Mutating a nanobody against dihydrodipicolinate reductase

Target, dihydrodipicolinate reductase from Pseudotabrizicola algicola: MIESGESPYFSGTDPDLADAFHDFSKESMMRITWLFVCGFILCLSQPALSQSTKAMTAEQMAAMTSNGVTLTLGGPGMGYKGSLELTKDGKGKGSAVTDAGQKISISGTWRLNGNMFCRTWRDLDGGKEVCETWHPISSRSVEVYNGKSKLGVNSW

Starting nanobody: QVQLQESGGGLVQPGGSLRLSCAASGLDASFRIFSWYRQAPGKERELVATTGTRSTSAQYADSVKGRFTISRDNAKNTVSLQMNSLKPEDTAVYYCNLLRFYFYSLKYYWGQGTQVTVSS

The site consists of target strands bearing Y80, T98, Q102 to S105, E132 and L151 to N154, with neighbouring loops that include A100 and R122 to G127. Both chains are numbered sequentially, without antibody numbering. All structures and outcomes here are computed, so statements about binding are predictions rather than measurements. Each mutant is made from, and compared with, the working design, meaning the best so far.

What does L106->M do in the nanobody's CDR3?

Prediction: It scores below the working design. Leucine rests against target G79, Y80 and T98, whereas methionine loses T98 and the pose moves. The branched side chain may fill this spot better.

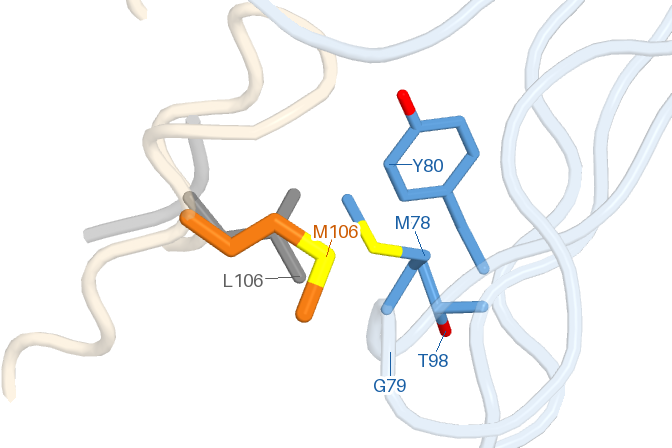
L106->M near target G79, Y80 and T98, with the old side chain gray, the new one orange and target residues blue. Throughout, dashed lines are the polar contacts of just the one model drawn; a bond that most other predictions lack is treated as absent in the text.

How does Q59->Y fare in CDR2?

Prediction: It is expected to hurt greatly. Glutamine lies against target K103, and tyrosine leaves no reliable binding pose. A rigid ring may be too bulky here.

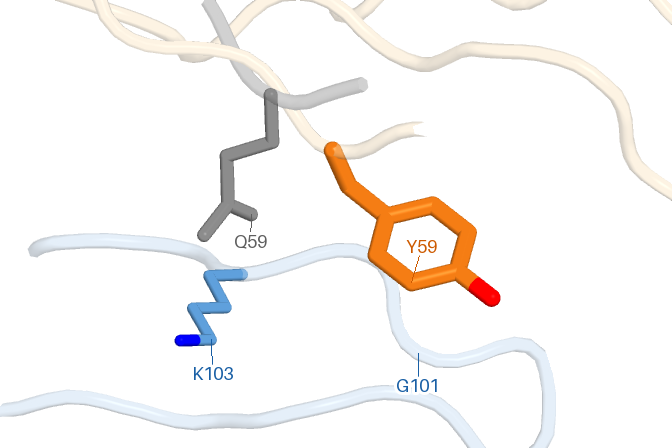
Q59->Y beside target G101 and K103.

What about Y108->L in CDR3?

Prediction: This mutant scores far below the working design. Tyrosine hydrogen-bonds to target Q102, which a leucine side chain cannot do, and the nanobody can no longer be placed with confidence.

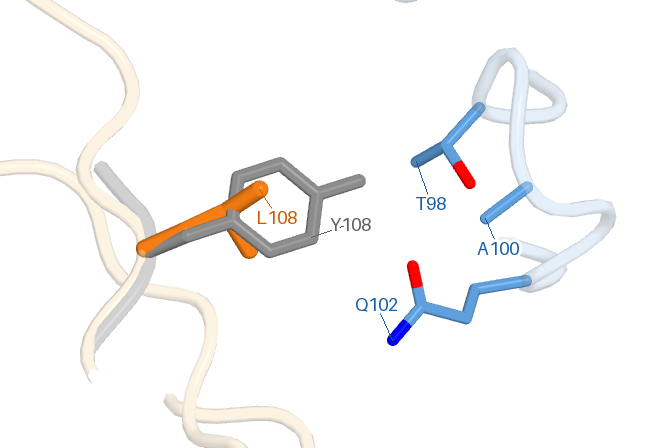
Y108->L, overlaid on the earlier pose, with target T98, A100 and Q102.

And Y108->F?

Prediction: It too should hurt badly, and its pose is uncertain. Phenylalanine keeps the ring and lacks only the hydroxyl, suggesting that the hydrogen bond to target Q102 matters.

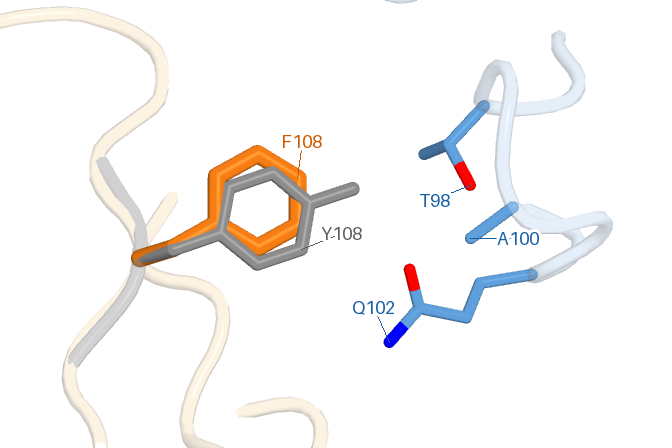
Y108->F, overlaid on the earlier pose, with target T98, A100 and Q102.

What follows from G52->Q in CDR2?

Prediction: It scores far above the working design and takes its place. Glycine only grazes target K103. Glutamine packs against target I104, S105 and D123, and hydrogen-bonds to D123 and the backbone of S105. Its amide probably suits this spot by filling empty space while pairing with polar groups. As the pose adjusts, nanobody R32 reaches target D123, and framework Y37 bonds to the backbone of target A100 and packs on Q102. Some packing by nanobody F31, T53 and F103 is lost.

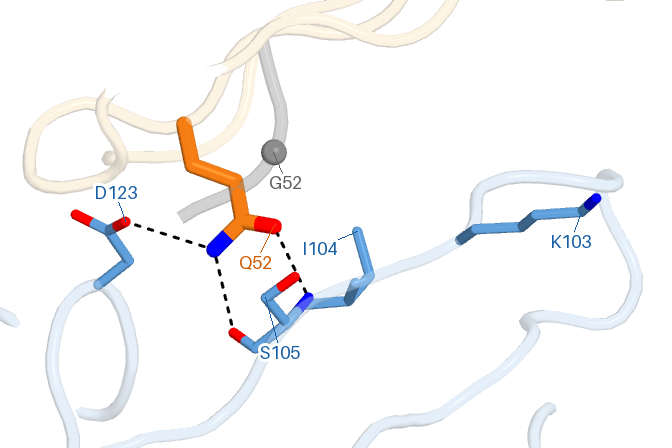
G52->Q among target K103, I104, S105 and D123.

With Q52 in place, how does Y108->S do?

Prediction: It is expected to hurt severely. In the working design, tyrosine now hydrogen-bonds to target T98 and leans on A100. Serine makes no lasting contact, and the pose changes. Together with the leucine and phenylalanine mutants, this suggests the position needs both a hydroxyl and the reach to deliver it.

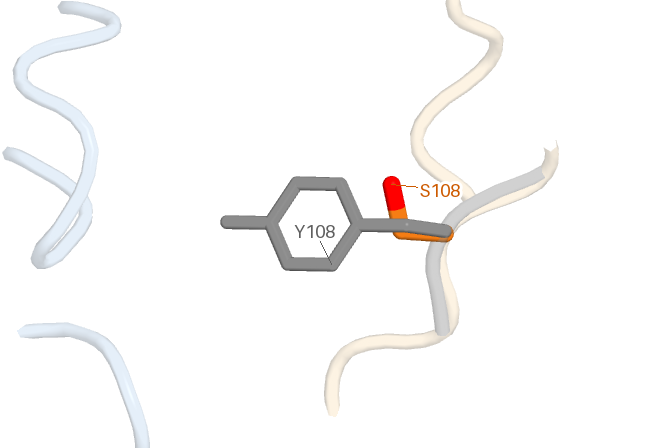
Y108->S, with no target residue near enough to be drawn.

What is the effect of F103->S in CDR3?

Prediction: The mutant falls far below the working design. Phenylalanine packs against target L73, L84, R119, W121 and L124, and its backbone bonds to Y80. In a shifted pose, serine instead hydrogen-bonds to target D125 and touches L151. Nanobody F101 loses its backbone bond with target D125, Q52 leaves target I104, and R54 loses its bond to target D123 while nearing the likewise positive R122. These wider disruptions may account for the drop.

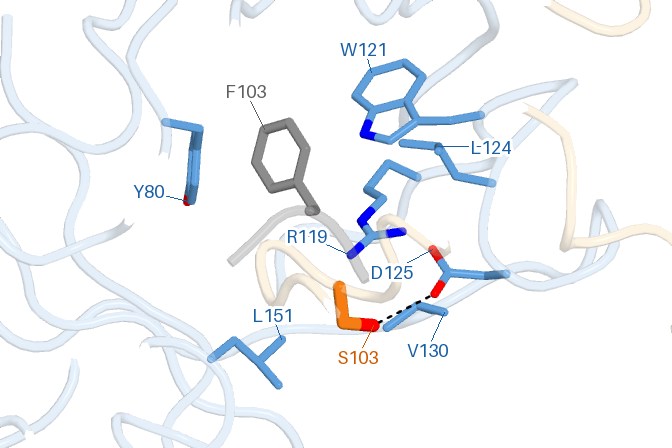
F103->S with target Y80, R119, W121, L124, D125 and L151.

How does F103->N compare?

Prediction: It scores above the working design and is carried forward alongside Q52. Asparagine also gives up the ring's packing, bonding through its backbone to target D125 and touching L151. The pose shifts, and the backbone of nanobody Y104 gains a bond to target Y80. The ring is evidently dispensable. The asparagine and serine contacts are too alike to explain their opposite outcomes, though asparagine avoids the losses elsewhere.

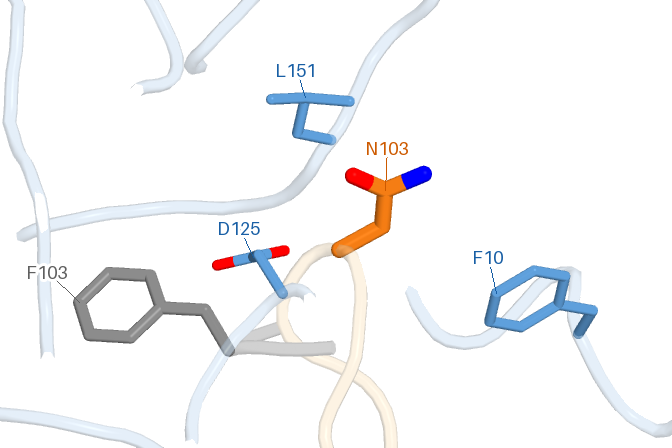
F103->N near target F10, D125 and L151.

What happens with I33->L in CDR1?

Prediction: A large loss is expected. Isoleucine packs on target I104, and leucine keeps that contact while adding Q102. However, nanobody R32 lets go of target G126, and Y37 loses its bond to the target A100 backbone. The different branching may unsettle these neighbours.

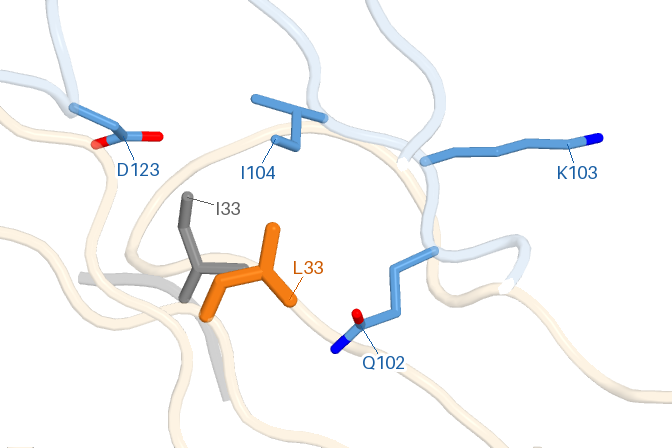
I33->L beside target Q102, K103, I104 and D123.

What does K107->R change in CDR3?

Prediction: It scores about level with the working design, which keeps lysine. Neither positive side chain holds a consistent contact with the target, which probably explains the indifference, although nanobody R32 loses its packing on target G126.

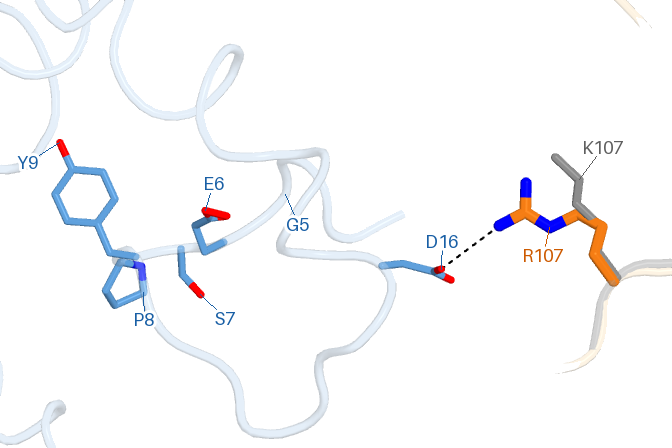
K107->R with target G5 to Y9 and D16.

How does L99->Y turn out in CDR3?

Prediction: It ranks far below the working design, with no dependable pose. Leucine only brushes target T98, Q102 and I104, but light contact need not mean spare room, and tyrosine may crowd the interface.

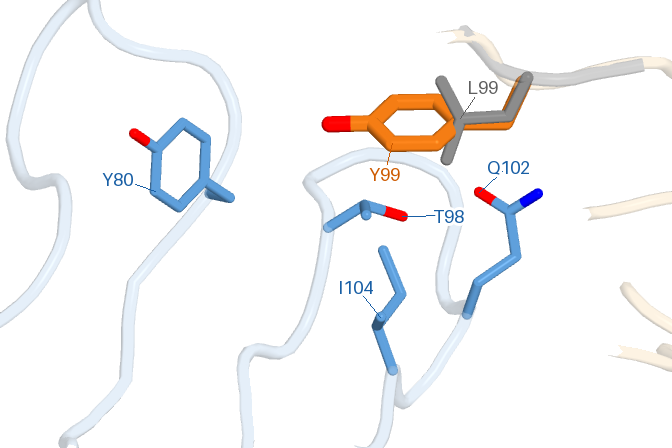
L99->Y, overlaid on the earlier pose, with target Y80, T98, Q102 and I104.

What about F101->L in the same loop?

Prediction: It is expected to hurt substantially. Phenylalanine packs on target Y80, I104 and L124, and forms a backbone-to-backbone bond with D125. Leucine retains only Y80 and L124. Despite new contacts nearby, nanobody Y37 and R54 lose their bonds to target A100 and D123, respectively. The larger ring seems necessary to span this hydrophobic patch.

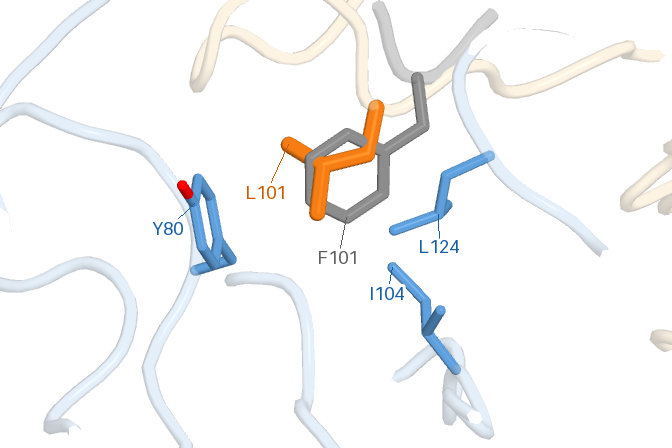
F101->L against target Y80, I104 and L124.

What does I33->T bring to CDR1?

Prediction: It scores far below the working design. Threonine trades packing on target I104 for a hydrogen bond to Q102, and the pose moves. As with leucine, nanobody R32 leaves target G126 and Y37 loses its A100 bond. Since threonine branches as isoleucine does, branching alone seems insufficient, and isoleucine's size and nonpolar character may count too.

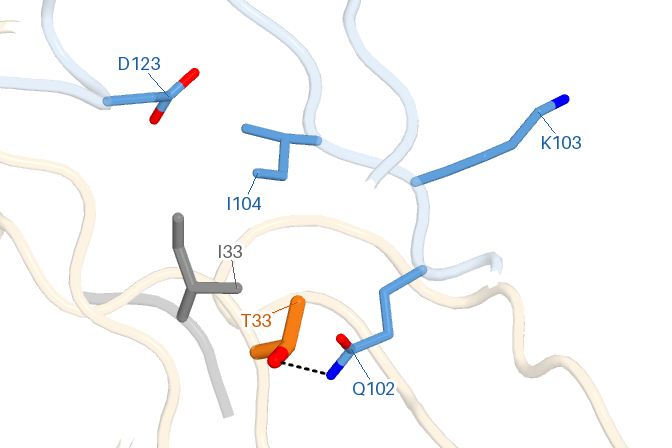
I33->T beside target Q102, K103, I104 and D123.

Where does Y104->K in CDR3 land?

Prediction: It lands far below the working design, without a trustworthy pose. Tyrosine hydrogen-bonds to target E132 and N154, packs against V144, L151, G152 and N154, and bonds through its backbone to Y80. Lysine could in principle pair with E132, but lacks a flat ring to cover this surface.

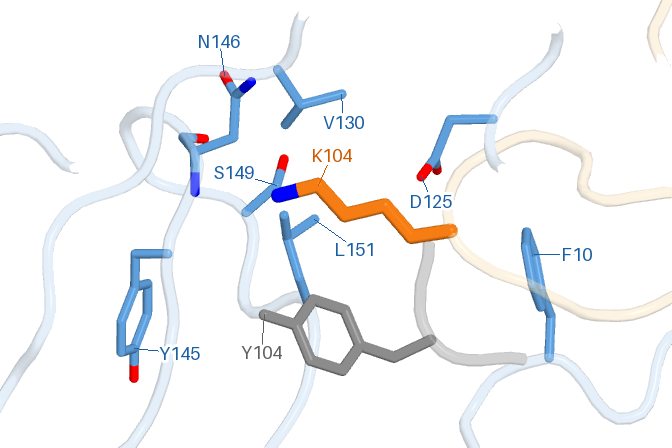
Y104->K, overlaid on the earlier pose, with target D125, V130, Y145 and L151.

And Y104->T?

Prediction: This is also expected to hurt greatly, again leaving the pose unresolved. Threonine has a hydroxyl but is probably too short to reproduce tyrosine's bonds and packing.

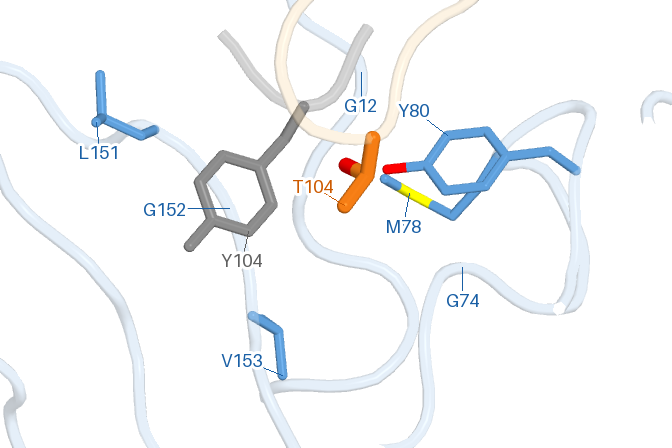
Y104->T, overlaid on the earlier pose, with target Y80, L151, G152 and V153.

The best design overall carries G52->Q + F103->N and scores far above the start, with a confidently predicted interface.

Final nanobody: QVQLQESGGGLVQPGGSLRLSCAASGLDASFRIFSWYRQAPGKERELVATTQTRSTSAQYADSVKGRFTISRDNAKNTVSLQMNSLKPEDTAVYYCNLLRFYNYSLKYYWGQGTQVTVSS

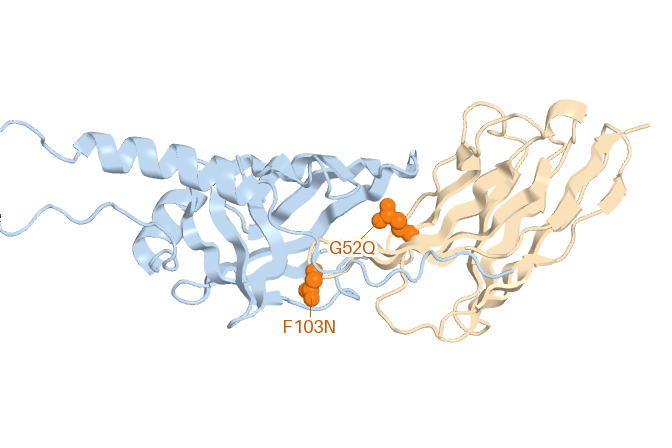
The final complex, with the target pale blue, the nanobody pale orange and the mutated side chains as orange spheres.

What does this target want from a binder?

The predictions favor aromatic anchors in CDR3: F101 on the hydrophobic patch of target Y80, I104 and L124, Y104 reaching target E132 and N154, and Y108 offering its hydroxyl to target T98. They favor amides at nanobody position 52, bridging target S105 and D123, and at 103, beside target D125. Nanobody I33 and L106 supply fitted nonpolar packing. In the final model, nanobody R32 also forms a salt bridge with target D123, while S35, Y37 and N97 hydrogen-bond to target Q102, though none of these is tested by mutation.

The predictions argue against removing the anchor rings or the Y108 hydroxyl, placing tyrosine at 59 or 99, or using serine at 103. Even conservative swaps at 33 and 106 are expected to hurt, whereas 107 accepts lysine or arginine.